# Editing a minibinder against a Coprothermobacter DNA-binding protein

Target sequence: MVDKEKVDRYVRLLDLYGKLLGKTEYEVAQAYLYYGLSVIEIASQRGTSRQAVAKQLDSAVRKLEQIEENVGFLRFVDCIVDELPEPEKQRVMRILEEN

Starting binder sequence: MEEEESEERRENLVELALEFASDDEGYEEALEWIDEMMILQDSLLETLEEYFPPDHERLIELEEMQEEFRENLEELKELAEEFEEEEEEEEEEE

All structures here are computer models, and every effect on binding is predicted from them rather than measured.

## Mutant 1

Problem: With binder leucine 44 to isoleucine and methionine 65 to tyrosine, is the mutant predicted to bind more strongly than the starting design, our first baseline?

Solution: No, it appears to bind more weakly. In the baseline, Leu44 on binder helix 2 rests against target Ile80 and Ile95, while Met65 on helix 3 meets target Arg75 and Phe76. The mutant cannot be placed reliably on the target. Isoleucine's branching or tyrosine's bulk may spoil the fit, and neither edit is kept.

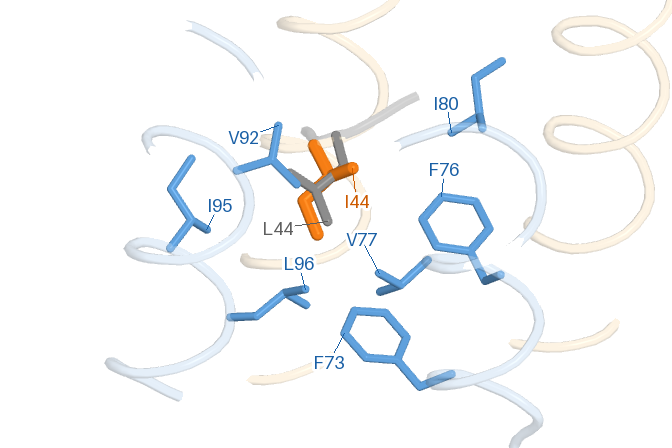
Binder leucine 44 to isoleucine, with the old side chain gray, the new one orange, and target residues including Ile80 and Ile95 blue. Only one of the repeated predictions is pictured each time, with dashes for its possible hydrogen bonds; a bond that most other predictions lack is treated as absent in the text.

## Mutant 2

Problem: Do leucine 13 to glutamate and glutamate 15 to glutamine make a poorer predicted binder than the baseline?

Solution: No, an equivalent one in the model. On binder helix 1, position 13 loses most of its packing against target Asn70, and position 15 loses its hydrogen bond to target Gln66. Binder Glu19 also gives up its salt bridge to target Lys63. These contacts seem to contribute little, and the baseline stands.

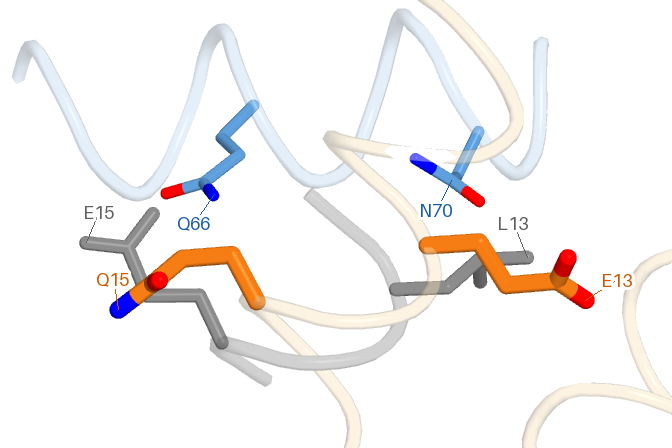
Binder leucine 13 to glutamate and glutamate 15 to glutamine, beside target Gln66 and Asn70.

## Mutant 3

Problem: Do leucine 44 to phenylalanine and histidine 56 to valine give the binder better predicted affinity than the baseline?

Solution: No, poorer predicted affinity, so both are dropped. Binder His56, in a loop, only grazes target Glu83, whereas Leu44 sits against target Ile80 and Ile95. An oversized ring at 44 is a plausible culprit, but there is no dependable model of the mutant complex to check.

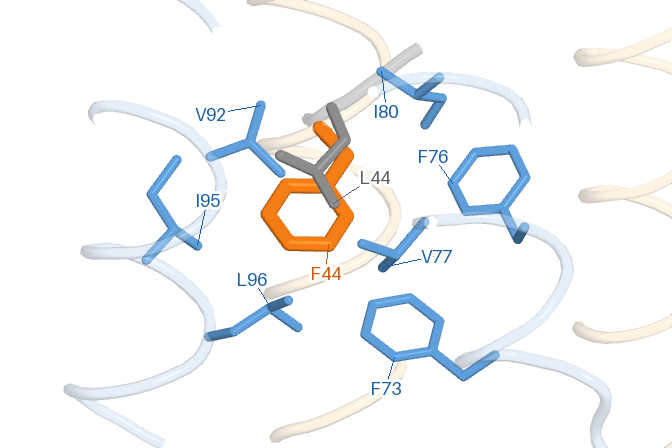
Binder leucine 44 to phenylalanine, among target Phe73, Phe76, Ile80 and Ile95.

## Mutant 4

Problem: With binder tryptophan 33 to serine and leucine 45 to isoleucine, is predicted binding tightened or loosened?

Solution: Seemingly neither, and the baseline stays. On binder helix 2, Trp33 hydrogen-bonds to the backbone of target Leu16 and lies against target Lys19. The small serine loses that bond and most of the packing, at no evident net cost. Binder Ile45 preserves leucine's hydrophobic contact with target Phe76.

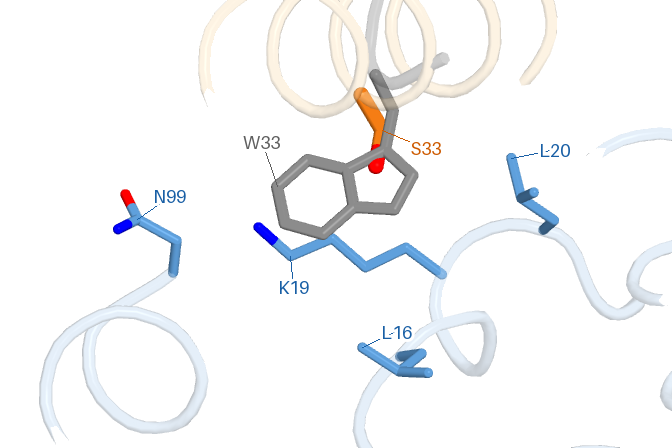
Binder tryptophan 33 to serine, near target Leu16, Lys19 and Leu20.

## Mutant 5

Problem: Is the target expected to be bound less tightly after binder arginine 58 to glutamate and methionine 65 to arginine?

Solution: Yes, less tightly, by prediction. On binder helix 3, Arg58 forms a salt bridge with target Glu83, and Met65 leans on target Arg75 and Phe76. Each edit could bring like charges together, at target Glu83 and Arg75 respectively. That remains an inference, since the mutant's placement is uncertain. Both edits are discarded.

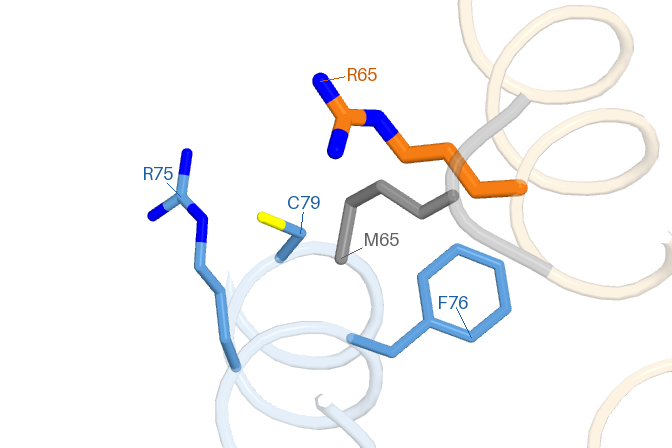
Binder methionine 65 to arginine, beside target Arg75, Phe76 and Cys79.

## Mutant 6

Problem: Is the binder with leucine 44 to asparagine and leucine 45 to glutamine predicted to bind more strongly?

Solution: No, it appears to bind more weakly. These helix 2 leucines cover target Phe76, Ile80 and Ile95. Polar amides probably suit that greasy surface badly, because burying them sacrifices hydrogen bonds to water. No trustworthy bound arrangement emerges, and the leucines stay.

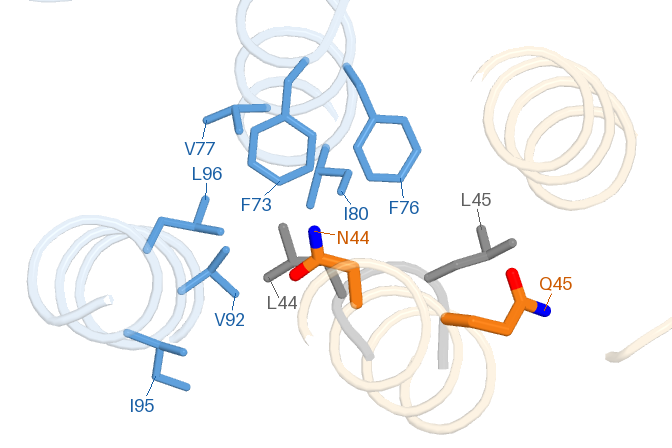
Binder leucine 44 to asparagine and leucine 45 to glutamine, with target Phe76, Ile80 and Ile95.

## Mutant 7

Problem: Do methionine 37 to aspartate, leucine 40 to tyrosine and leucine 62 to phenylalanine make a poorer predicted binder than the baseline?

Solution: Yes, a poorer one in the model, so none is kept. On binder helix 2, Met37 contacts target Leu16 and Tyr17, and Leu40 contacts target Phe73 and Asn99. Leu62 on helix 3 meets target Phe76, Cys79 and Ile80. A buried charge or crowding by the rings could be responsible, but without a reliable complex the cause is unresolved.

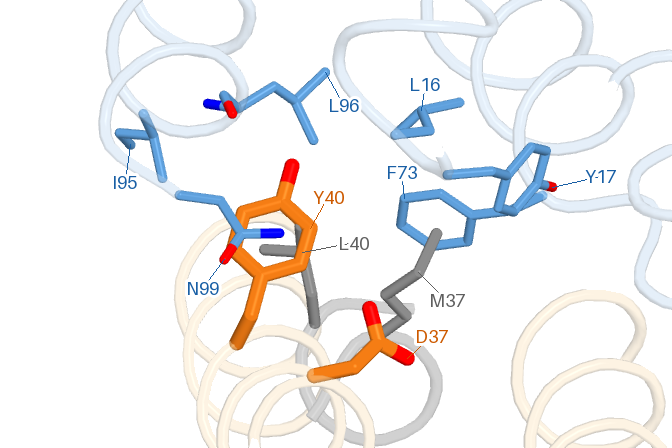
Binder methionine 37 to aspartate and leucine 40 to tyrosine, near target Leu16, Tyr17, Phe73 and Asn99.

## Mutant 8

Problem: Do glutamate 19 to methionine and glutamate 50 to arginine give the binder better predicted affinity than the baseline?

Solution: No, predicted affinity is about equal. On binder helix 1, Met19 replaces the salt bridge to target Lys63 with simple packing. On helix 2, position 50 has no stable partner as glutamate, and as arginine it brings positive charge near target Arg91. Both charge changes seem tolerated, though neither is adopted.

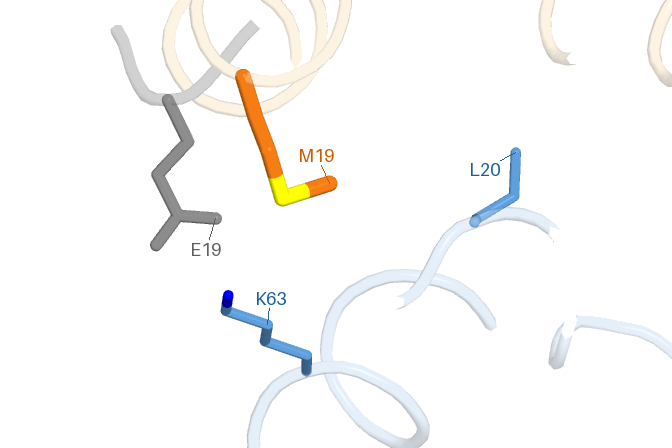
Binder glutamate 19 to methionine, beside target Leu20 and Lys63.

## Mutant 9

Problem: With binder leucine 45 to phenylalanine and phenylalanine 69 to glutamine, is modelled binding tightened or loosened?

Solution: Seemingly neither. Binder Phe45 only brushes target Phe76, where leucine sits closely. On binder helix 3, Phe69 covers target Asn70, Val71 and Gly72. Glutamine instead hydrogen-bonds to the backbone of target Val71 and Gly72 and reaches Phe76. The new bonds may offset the lost packing, and the baseline is unchanged.

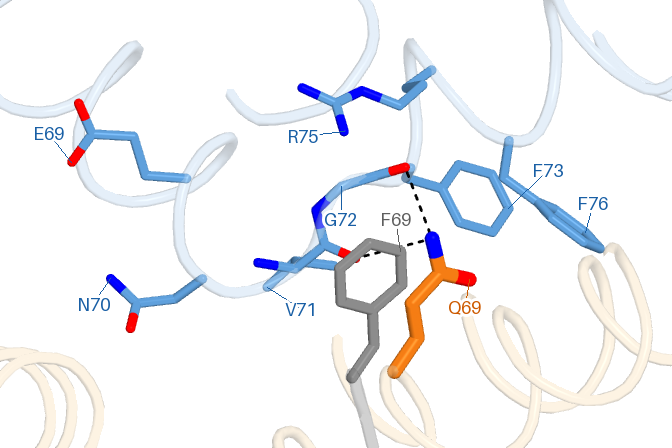
Binder phenylalanine 69 to glutamine, with target Asn70, Val71, Gly72 and Phe76.

## Mutant 10

Problem: Will the target be bound less tightly, in the model, after binder arginine 9 to isoleucine, phenylalanine 20 to isoleucine and threonine 47 to valine?

Solution: No, more tightly by prediction, and all three edits enter the baseline. Binder positions 9 and 20, on helix 1, make only glancing contact before and after. On helix 2, Thr47 hardly reaches target Arg91, but Val47 nestles against target Leu84, Glu88 and Arg91. Trading a hydroxyl for a methyl plausibly suits the leucine and the carbon stems of those charged side chains. However, valine is not tested alone, and binder Glu29 also gains a salt bridge to target Lys19.

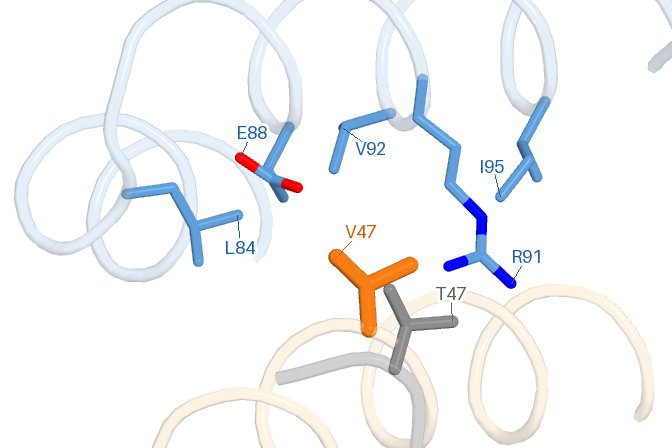
Binder threonine 47 to valine, among target Leu84, Glu88 and Arg91.

## Mutant 11

Problem: Is the binder with aspartate 23 to lysine, glutamate 25 to phenylalanine and phenylalanine 52 to histidine predicted to bind more strongly than the new baseline?

Solution: No, it appears comparable and is set aside. All three positions lie in binder loops. Binder Lys23 gains a hydrogen bond to the backbone of target Leu21, Phe25 finds no lasting partner, and His52 loses phenylalanine's contact with target Glu83. These changes may cancel or simply matter little.

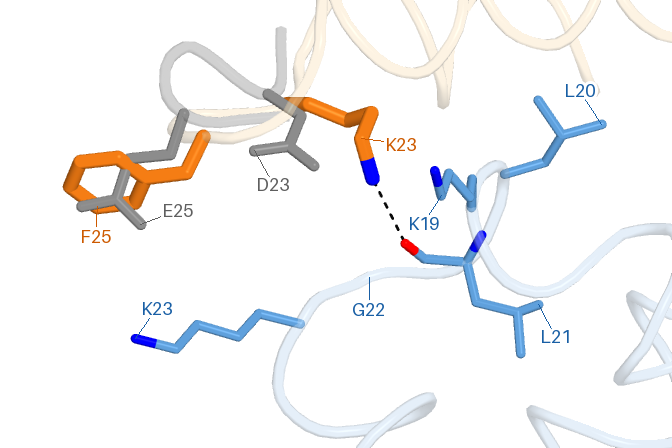
Binder aspartate 23 to lysine and glutamate 25 to phenylalanine, near target Leu21, Gly22 and Lys23.

## Mutant 12

Problem: Do leucine 40 to methionine and tyrosine 51 to lysine make a poorer predicted binder than the baseline?

Solution: No, an equivalent one as computed. Binder Leu40 now contacts target Phe73, Ile95, Leu96 and Asn99, and methionine retains only Phe73 and Asn99. Further along helix 2, Lys51 exchanges tyrosine's hydrogen bond to target Glu88 for a salt bridge, so either seems an acceptable partner. The baseline holds.

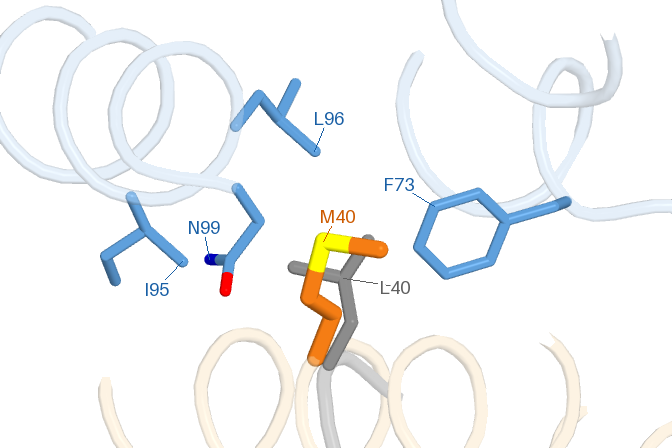
Binder leucine 40 to methionine, with target Phe73, Ile95, Leu96 and Asn99.

## Mutant 13

Problem: Do leucine 40 to lysine and arginine 58 to serine give the binder better predicted affinity than the baseline?

Solution: No, about equal predicted affinity, so the baseline remains. Binder Lys40 still touches target Phe73 and adds hydrogen bonds to the backbone of target Leu96 and Glu98, where a helix ends and carbonyls become available. Binder Ser58 touches target Glu83 but cannot form arginine's salt bridge. A gain at one site could be masking a loss at the other.

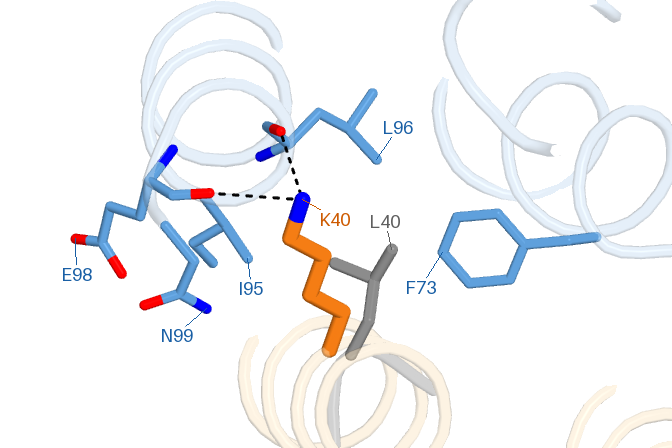
Binder leucine 40 to lysine, beside target Phe73, Leu96 and Glu98.

## Mutant 14

Problem: With binder leucine 40 to lysine and phenylalanine 69 to valine, is predicted binding tightened or loosened?

Solution: Greatly tightened, by the look of the model, and both edits join the baseline. Binder Lys40 lays its carbon chain along target Ile95 and Leu96 and again bonds to the backbone of Leu96 and Glu98, which a leucine side chain cannot do. Binder Val69 meets target Phe73, whereas phenylalanine rests on target Val71 and Gly72. Lysine may cap the target helix while the smaller valine allows a closer fit. Unlike mutant 13, this one both keeps binder Arg58 and carries Val69, so no single edit can be credited.

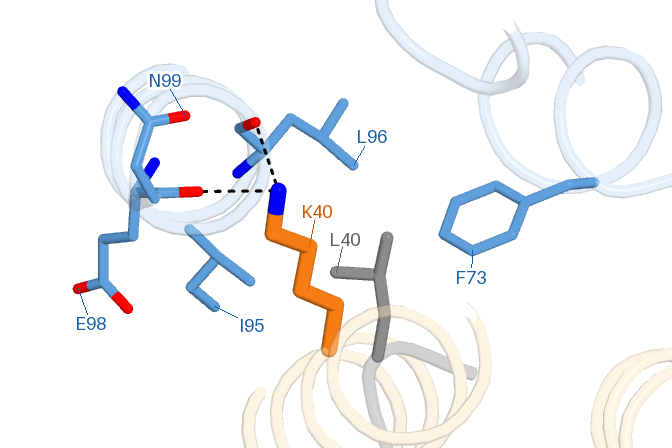
Binder leucine 40 to lysine, with target Ile95, Leu96 and Glu98.

## Mutant 15

Problem: Is the target expected to be bound less tightly after binder leucine 44 to phenylalanine and glutamate 50 to leucine?

Solution: Yes, less tightly in the model, and both are rejected. In this baseline, binder Leu44 occupies a pocket of target Phe73, Phe76, Ile80, Val92 and Ile95. Phenylalanine additionally reaches target Val77 and Leu96, but binder Leu48 loses target Phe76, hinting at crowding. Binder Leu50 also forfeits the salt bridge that Glu50 now makes with target Arg91. Either edit could be responsible.

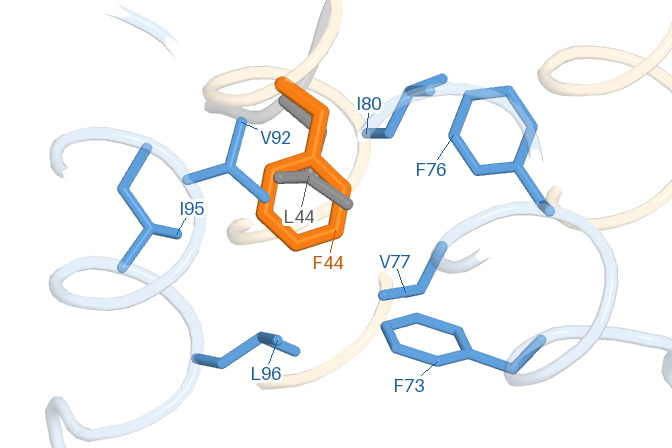
Binder leucine 44 to phenylalanine, among target Phe76, Val77, Ile80 and Leu96.

## Mutant 16

Problem: Is the binder with leucine 44 to glutamate and glutamate 46 to serine predicted to bind more strongly?

Solution: No, it appears to bind far more weakly. Binder Glu44 touches target Val92 and Leu96 but loses Phe73, Phe76, Ile80 and Ile95. Binder position 46, also on helix 2, has no consistent contact in either form. The likely cause is therefore a carboxylate placed in a hydrophobic pocket. Neither edit is kept.

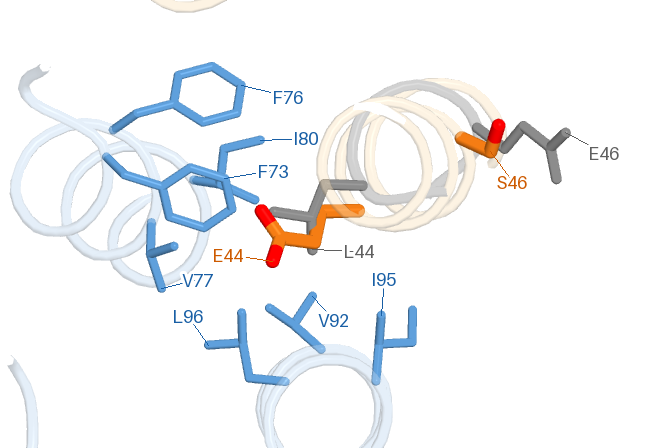
Binder leucine 44 to glutamate and glutamate 46 to serine, with target Phe73, Phe76, Val92 and Leu96.

## Mutant 17

Problem: Do glutamine 41 to leucine and glutamine 66 to histidine make a poorer predicted binder than the baseline?

Solution: No, a better one by prediction, and both are kept. The partners do not change: binder position 41 on helix 2 meets target Phe73 and Phe76, and position 66 on helix 3 meets target Phe76. Leucine's hydrocarbon and histidine's ring may complement these aromatics better than amides do, although their contributions cannot be separated.

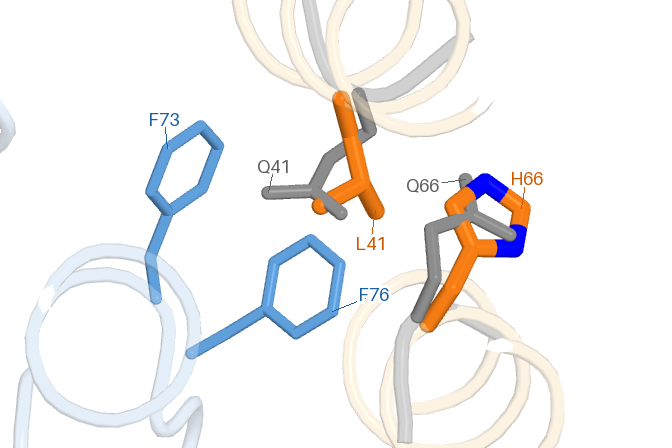
Binder glutamine 41 to leucine and glutamine 66 to histidine, beside target Phe73 and Phe76.

## What this target wants from a binder

Mutant 17 is the best design overall, predicted to bind far better than the start. It carries the new residues Ile9, Ile20, Lys40, Leu41, Val47, His66 and Val69.

Final binder sequence: MEEEESEEIRENLVELALEIASDDEGYEEALEWIDEMMIKLDSLLEVLEEYFPPDHERLIELEEMHEEVRENLEELKELAEEFEEEEEEEEEEE

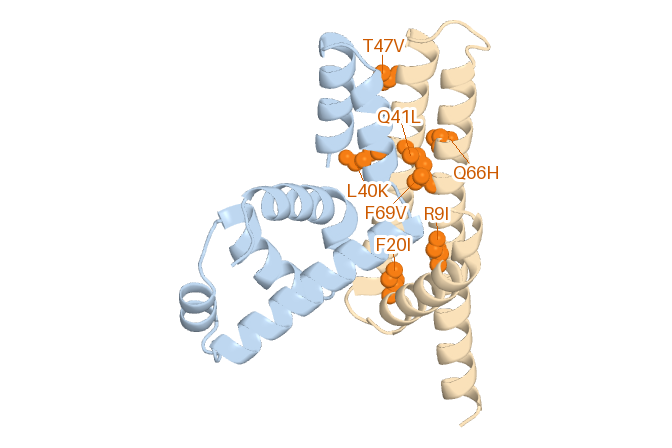
The final complex, with the target pale blue, the binder pale orange, and side chains that differ from the start as orange spheres.

The predictions favor an aliphatic face on binder helix 2, formed by Leu41, Leu44, Val47 and Leu48, against target Phe73, Phe76, Ile80, Leu84, Val92 and Ile95. Leucine appears especially suited to position 44: every mutant replacing it fares worse, although each also carries another edit. From binder helix 3, Leu62, Met65, His66 and a compact Val69 extend the packing.

Around this core, the favored design pairs binder Lys40 with the backbone at the end of the target's last helix, binder Glu50 with target Arg91, and binder Arg58 with target Glu83. The tested positions in binder helix 1, along with 23, 25, 33, 51 and 52, seem more forgiving.

The predictions argue against polar, charged, beta-branched or aromatic replacements for binder Leu44, and against facing both target Glu83 and Arg75 with like charges. They favor side chains that match the local shape and chemistry over those that merely touch more of the target.